# Reading a minibinder interface on a fungal Y3-like protein

An arginine stands on one strand of the target, beside a helix bearing a leucine, a lysine and an alanine. The target is a glycan binding protein Y3-like domain-containing protein from an unclassified Hypoxylon, and a 63-residue minibinder is modelled against this surface.

Target sequence: MQFTTTAILFLYAISGVSAGCYKRGQSGNYGKDLKSKNLIGLSCKALQGSFYSQEERATCVRDDNNVKWNFSMKNTGDKSKTLSEDECIKLLQKYAYDCKNGGKGGSDGWFATSDPNRGDCVGTVQTPEQ

Starting binder: METRIYVLRVEVDGEAVETVVSSDLAAALSQIRDKYRGKRVRIIIHDPEEPEPDELELTVRVR

The two are predicted to dock like this:
């Protein structure tokens, strides 16, 4: 069995799947805080900076209407490189603003995700307040 | 206000570990991210101009 060859083929198949907008998932009118509180800008202040090869950084921020946003950035290149706030905002806004259900995709050696979901961010246990 | 002072309450793996006071939110967040690299970090950001704090979870993975 040739593990290297098999792994390459599986990665190709995975890489060929749906960059862009999610076709399913949380849809409709999310909360207003995404834009009014600049939640992408807040996330990008934490995401920016130098990334090791294959380093991924992920944030979760709370919108209103019982919605959260999971944002992520990954350096898909083979060398360290730096993500600026402006580049981070551009990539995450594309998938948050242009996609009904959020989206993900690669650009210029970065892989970005903007994924709205129902519920609260990490640090919220099962509703202990009844 | 011309100067804004943020108070950041930092939790790592569900436990409060420190409070950071800063006028530069991006620098403070970057320092926390790097200090707790590899850990799940929850940051509660108090802006004195806002009645409610913002909440940010941050995770860094290598590979």
């Amino acid at each position: 069995m040739q593990f290297t060859t098999t792994a390459i083929l599986f990665l190709y198949a995975i890489s060929g799947v749906s960059a862009g907008c999610y076709k399913r998932g949380q849809s409709g009118n999310y909360g207003k805080d995404l834009k009014s509180k600049n939640l992408i800008g807040l996330s990008c202040k934490a995401l920016q900076g130098s990334f090791y090869s294959q380093e991924e950084r992920a944030t979760c921020v709370r919108d209103d209407n019982n919605v959260k946003w999971n944002f992520s950035m990954k350096n898909t290149g083979d060398k360290s490189k730096t993500l600026s706030e402006d580049e981070c905002i551009k990539l995450l806004q594309k998938y948050a603003y242009d996609c009904k259900n959020g989206g993900k995709g690669g650009s210029d050696g970065w892989f970005a995700t903007s994924d709205p979901n129902r519920g609260d961010c990490v640090g919220t246990v099962q509703t202990p307040e009844q | 206000m011309e100067t804004r002072i943020y108070v950041l309450r930092v939790e790592v793996d569900g436990e409060a570990v420190e409070t950071v006071v800063s006028s530069d939110l991006a620098a403070a967040l970057s320092q926390i991210r790097d200090k707790y690299r590899g850990k799940r970090v929850r940051i509660i950001i108090h802006d004195p101009e806002e009645p409610e704090p913002d909440e940010l979870e941050l995770t860094v993975r290598v590979r």

All structures and effects here come from computation, and none is confirmed by experiment. Each mutant is built from and compared with the incumbent, the best design so far, which stays unless a successor is named. Replacements are always in the binder.

## Mutant 1

Problem: Binder Leu58 rests against target Ala46. What does Leu58→Lys do?

Solution: Predicted affinity is far lower, and no reliable binding geometry emerges. A charged amine is probably costly in this nonpolar spot.

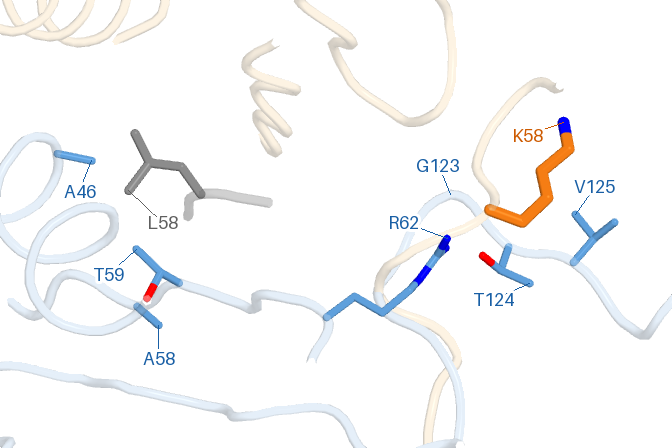
Leu58→Lys overlaid on the earlier pose near target Ala46 and Thr59, with the old side chain gray, the new orange and target residues blue. Dashes in these pictures mark polar contacts in a single prediction; the description keeps to bonds found in a majority of the models.

## Mutant 2

Problem: Binder Arg33 hydrogen-bonds to the backbone of target Ala46 and Gln48, and lies against target Arg57 despite their like charges. How does Arg33→Tyr fare?

Solution: Much lower affinity is predicted, with no dependable pose. A rigid ring probably cannot reproduce arginine's backbone bonds.

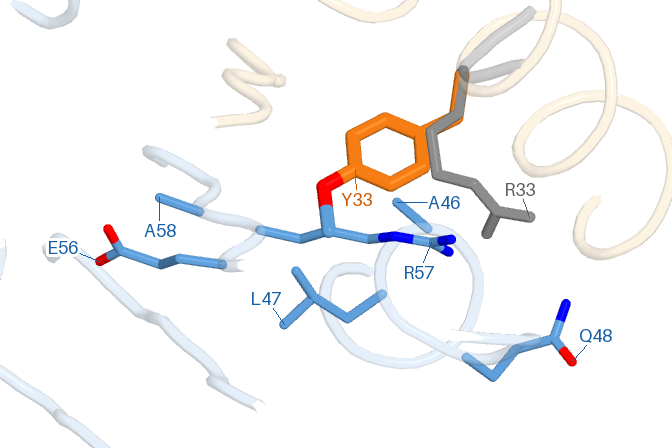
Arg33→Tyr near target Ala46, Gln48 and Arg57.

## Mutant 3

Problem: Binder Glu55 grazes target Cys60, Val61 and Arg62, while binder Arg63 brushes target Gln54 and Lys74. What follows from Glu55→Asp with Arg63→Gln?

Solution: Predicted affinity is about the same. Both new side chains also skim the surface, apparently exchanging one marginal contact for another.

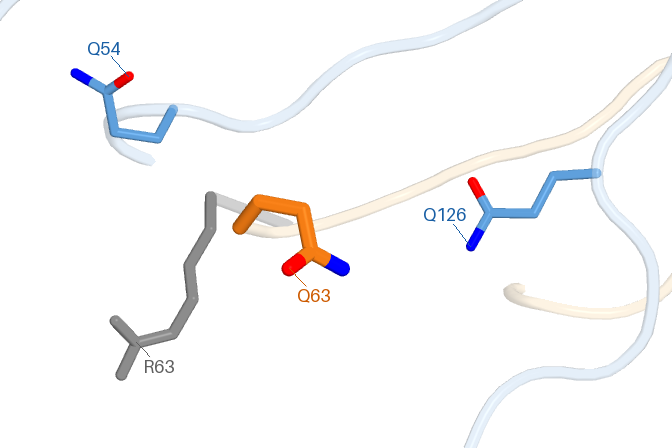
Arg63→Gln near target Gln54 and Gln126.

## Mutant 4

Problem: Binder Arg33 bonds to the target backbone beside target Arg57. What happens with Arg33→Gln?

Solution: Predicted affinity is lower. Glutamine still lies against target Arg57, but the backbone bonds disappear, as does binder Ser30's bond to target Gln48. Those bonds seem to outweigh any relief from charge repulsion.

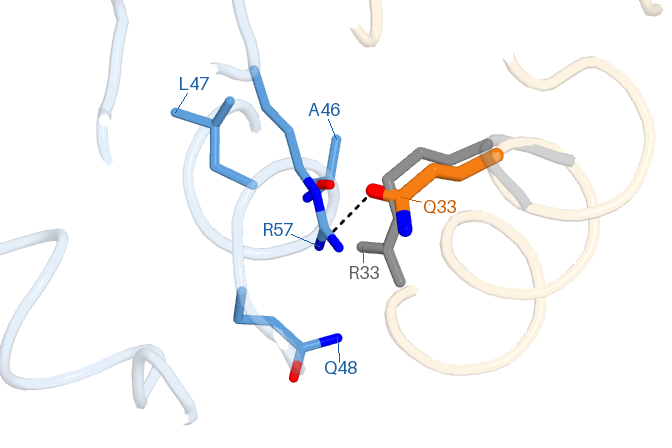
Arg33→Gln near target Ala46, Gln48 and Arg57.

## Mutant 5

Problem: Binder Ser30 hydrogen-bonds to target Gln48. What is the effect of Ser30→Trp?

Solution: Predicted affinity hardly changes. Tryptophan finds no lasting partner, and the binder shifts, bringing its Leu56 and Leu58 onto target Leu42. The serine's bond appears dispensable.

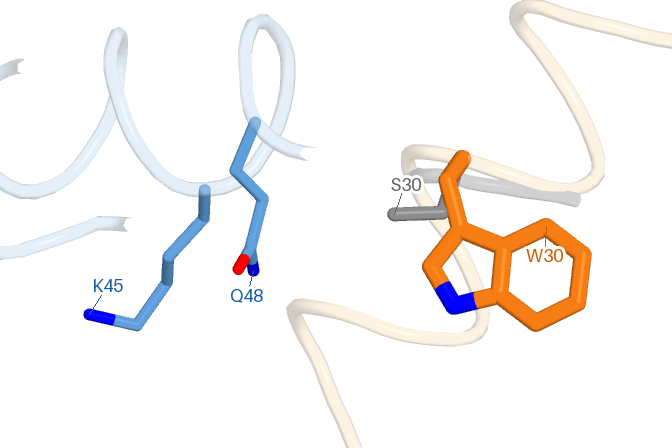
Ser30→Trp near target Lys45 and Gln48.

## Mutant 6

Problem: Binder Glu55 and Arg63 only skim the target, near its Cys60 and Gln54 respectively. How does Glu55→Phe with Arg63→His compare?

Solution: Predicted affinity is higher, and this mutant becomes the incumbent. His63 lies against target Glu56 and pairs with its backbone, while Phe55 has no persistent contact.

The binder's strand slides along, so its Thr59 takes over from its Glu57 in pairing with target Cys60. Binder Leu56 now meets target Lys37 and Leu42, and binder Leu58 reaches target Val61. The new packing may help, but this pair alone cannot show which replacement matters.

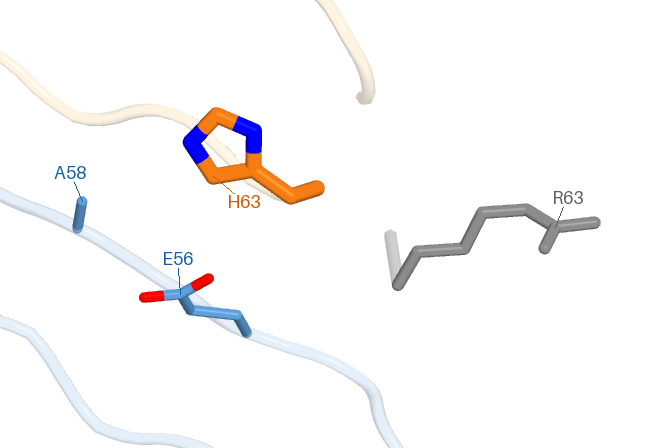
Arg63→His near target Glu56 and Ala58, with the old binder overlaid on the new pose.

## Mutant 7

Problem: Binder Thr59 pairs with the backbone of target Cys60, and binder Val62 lies against target Glu55 and Arg57. What do Thr59→Tyr and Val62→Lys bring?

Solution: Predicted affinity stays roughly level. In a shifted pose, Tyr59 pairs with target Ala58 and touches target Val125 and Thr127, while Lys62 has no stable partner. Gains and losses may cancel.

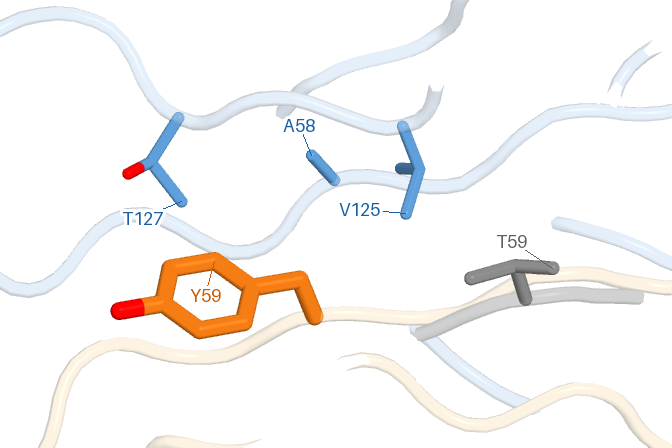
Thr59→Tyr near target Ala58, Val125 and Thr127, with the old binder overlaid on the new pose.

## Mutant 8

Problem: Binder His63 packs and pairs with target Glu56. What does the reversion His63→Arg do?

Solution: Predicted affinity is essentially unchanged, and arginine makes the same contacts. This points to binder Phe55 as the source of the earlier gain, although no direct contact explains it.

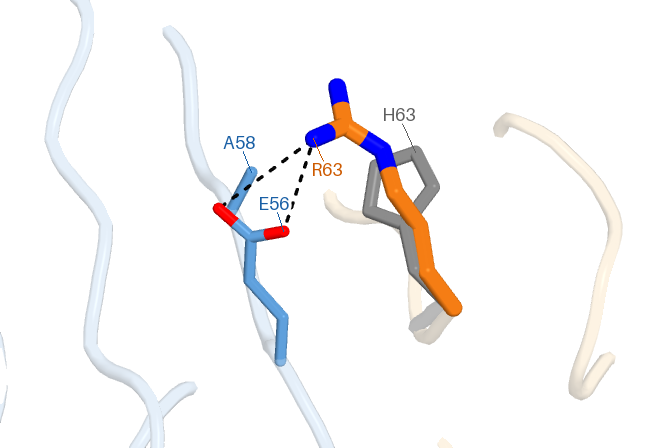
His63→Arg near target Glu56 and Ala58.

## Mutant 9

Problem: Binder Ala26 touches target Lys45, and binder Ile45 touches target Leu42. What comes of Ala26→His with Ile45→Phe?

Solution: The pair has lower predicted affinity. Both keep their partners, and His26 adds a hydrogen bond to target Gln48, but binder Leu56 leaves target Lys37 and Leu42. Added bulk at either position may disturb that packing.

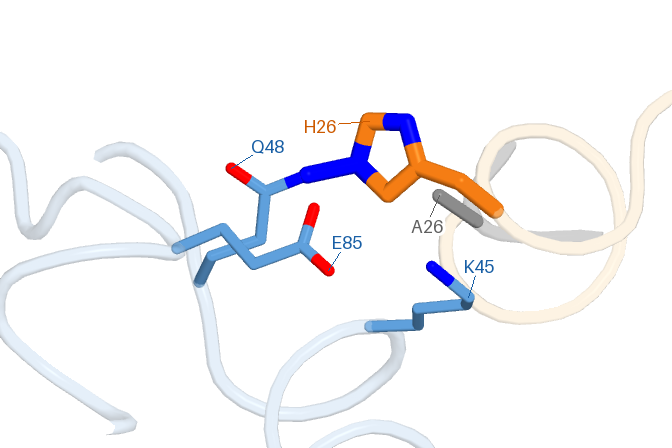
Ala26→His near target Lys45, Gln48 and Glu85.

## Mutant 10

Problem: Binder Glu57 lightly brushes target Cys60, Val61, Arg62 and Thr124. How does Glu57→His fare?

Solution: Predicted affinity is far lower. Histidine pairs with target Cys60 and touches target Cys121 as the strand returns to its starting alignment. Losing a negative charge near target Arg62 may matter, but the contacts do not explain so large a drop.

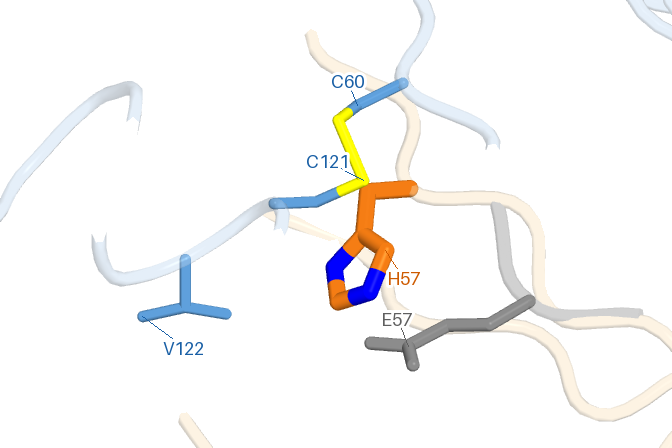
Glu57→His near target Cys60, Cys121 and Val122, with the old binder overlaid on the new pose.

## Mutant 11

Problem: Binder Thr59 pairs with target Cys60, and binder Val60 rests on target Thr59. What follows from Thr59→Lys with Val60→Met?

Solution: Lower affinity is predicted. The pose shifts, with Lys59 pairing with target Ala58 and Met60 meeting target Arg57. Removing two beta-branched residues, which favor strands, may be the cost, though their shares cannot be separated.

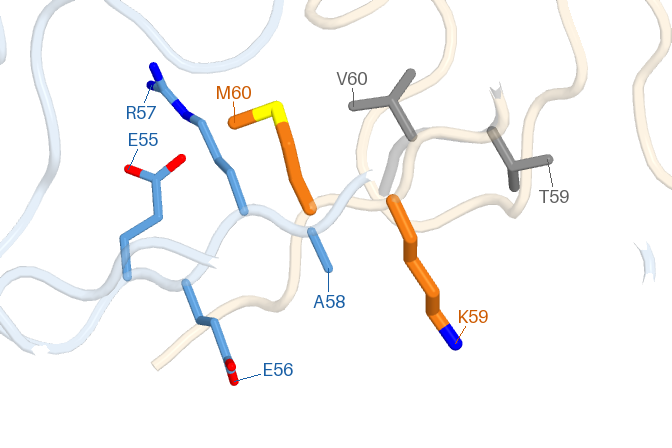
Thr59→Lys and Val60→Met near target Glu56, Arg57 and Ala58, with the old binder overlaid on the new pose.

## Mutant 12

Problem: Binder Leu25 lies against target Lys45. What happens with Leu25→Tyr?

Solution: The predicted affinity is much lower. Tyrosine keeps that contact, but binder Ile45, Leu56 and Leu58 lose target Leu42, Lys37 and Val61 respectively. The larger ring may wedge the neighboring surfaces apart.

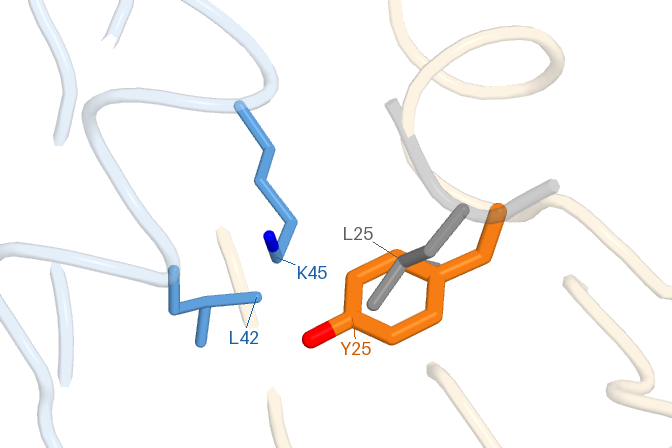
Leu25→Tyr near target Leu42 and Lys45.

## Mutant 13

Problem: Binder Ala26 touches target Lys45, and binder Leu29 covers target Lys45 and Ala46. What do Ala26→Pro and Leu29→Glu do together?

Solution: Predicted affinity is far lower, and no convincing pose is found. Proline may distort the binder's helix, while glutamate puts charge into a nonpolar contact. Either could be responsible.

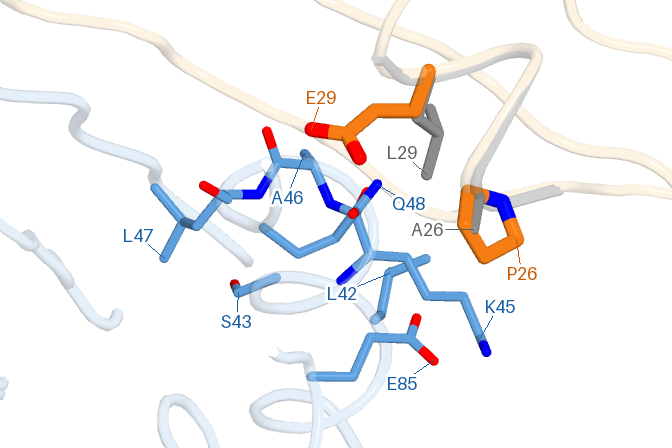
Ala26→Pro and Leu29→Glu overlaid on the earlier pose near target Lys45 and Ala46.

## Mutant 14

Problem: Binder Phe55 has no regular partner, and binder Glu57 skims the target around its Cys60. How does Phe55→Trp with Glu57→Asp compare?

Solution: Little changes in predicted affinity. The pose shifts, with Trp55 against target Arg62 and Asp57 pairing with target Cys60. Keeping both the aromatic ring and the acid may explain the tolerance. His57 makes the same pairing in mutant 10, so that alone is unlikely to explain its loss.

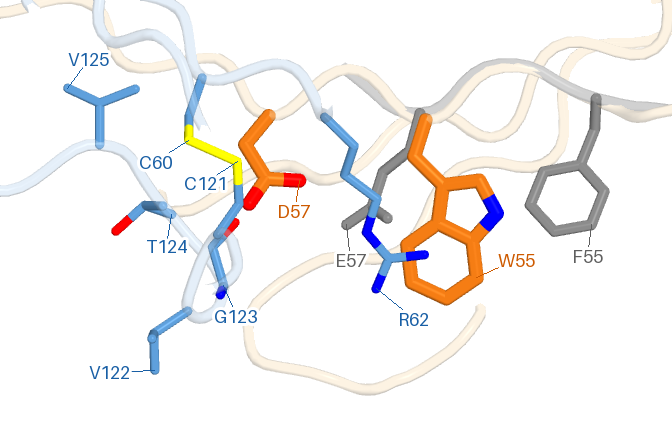
Phe55→Trp and Glu57→Asp near target Cys60 and Arg62, with the old binder overlaid on the new pose.

## Mutant 15

Problem: Binder Leu58 contacts target Leu42, Ala46 and Val61, and binder Val60 contacts target Thr59. What results from Leu58→Tyr with Val60→Leu?

Solution: Affinity is predicted to be far lower, with no trustworthy pose. As with Lys58, a longer, polar-tipped side chain may fit poorly here, though Leu60 could contribute.

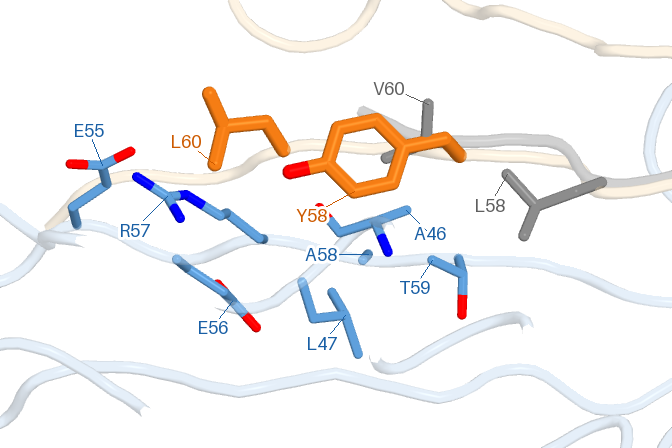
Leu58→Tyr and Val60→Leu overlaid on the earlier pose near target Ala46, Arg57 and Thr59.

## Mutant 16

Problem: Neither binder Arg9 nor binder Asp54 holds a consistent target contact. What do Arg9→His and Asp54→Glu bring?

Solution: Predicted affinity is about equal. His9 stays uninvolved, while Glu54 forms a salt bridge with target Lys37. The pose shifts, and lost packing by binder Leu56 and Leu58 may offset the bridge.

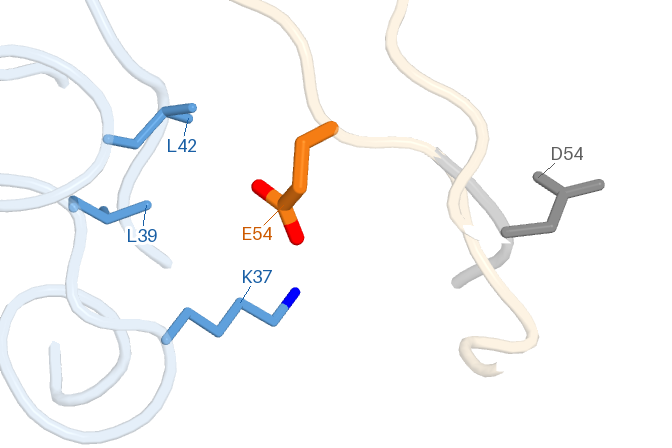
Asp54→Glu near target Lys37, Leu39 and Leu42, with the old binder overlaid on the new pose.

## Mutant 17

Problem: Binder Arg40, in a loop, lies against target Val122. What does Arg40→Glu do?

Solution: Predicted affinity is higher, making this the new incumbent. Glutamate only grazes target Val122 and Gly123. Binder Ser30 regains its bond to target Gln48, but that also happens in mutants that gain nothing, so the contacts leave the improvement unexplained.

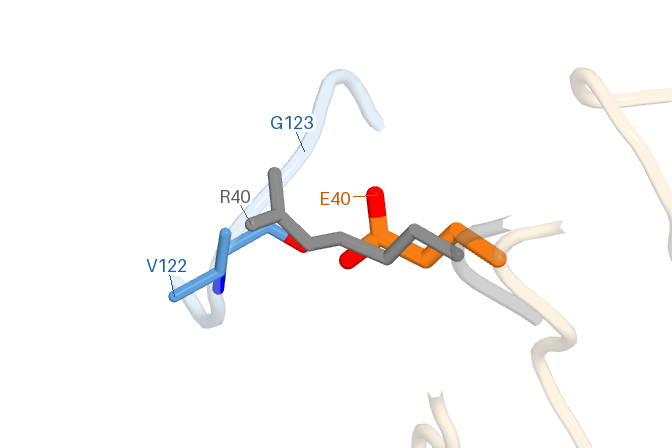
Arg40→Glu near target Val122 and Gly123.

## Mutant 18

Problem: Binder Arg33 still bonds to the backbone of target Ala46 and Gln48. How does Arg33→Val fare?

Solution: Predicted affinity is far lower. Valine scarcely reaches target Ala46, and its side chain cannot donate hydrogen bonds. All three replacements here suggest a need for arginine's reach and donor groups.

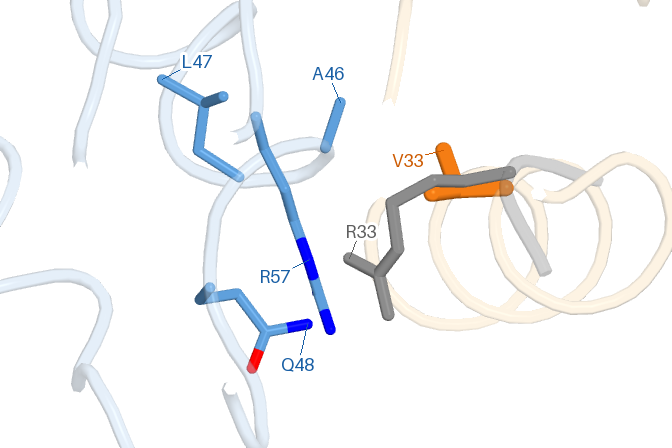
Arg33→Val near target Ala46, Gln48 and Arg57.

## What the target wants

The best design is mutant 17, which carries Arg40→Glu, Glu55→Phe and Arg63→His and has a confidently modelled interface.

Final binder: METRIYVLRVEVDGEAVETVVSSDLAAALSQIRDKYRGKEVRIIIHDPEEPEPDFLELTVRVH

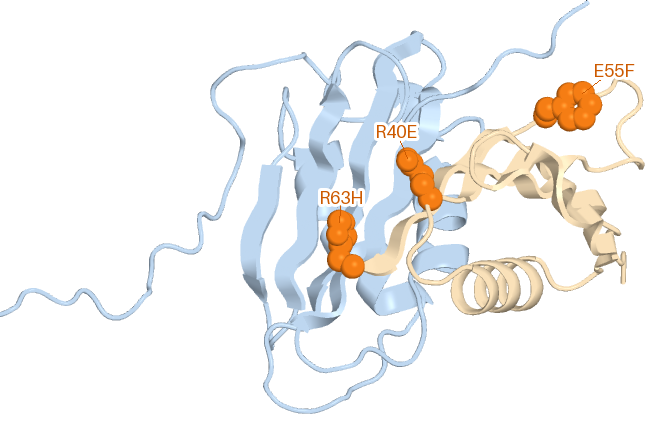
The final complex, with the target pale blue, the binder pale orange and side chains that differ from the start as orange spheres.

On the binder's helix, the predictions favor Arg33 for bonding to the backbone of target Ala46 and Gln48, and the nonpolar Leu25, Ala26 and Leu29 against target Lys45 and Ala46. Along the binder's strand, they favor backbone pairing of Thr59, Arg61 and His63 with target Cys60, Ala58 and Glu56, while binder Ile45, Leu56 and Leu58 gather around target Leu42.

At the binder's margins, they prefer an aromatic residue at 55 and acids at 40 and 57, for less certain reasons, and tolerate some variation at 30 and 63. They argue against replacing Arg33, putting tyrosine at 25 or histidine at 57, and adding charge or bulk to the nonpolar contacts, especially at 58.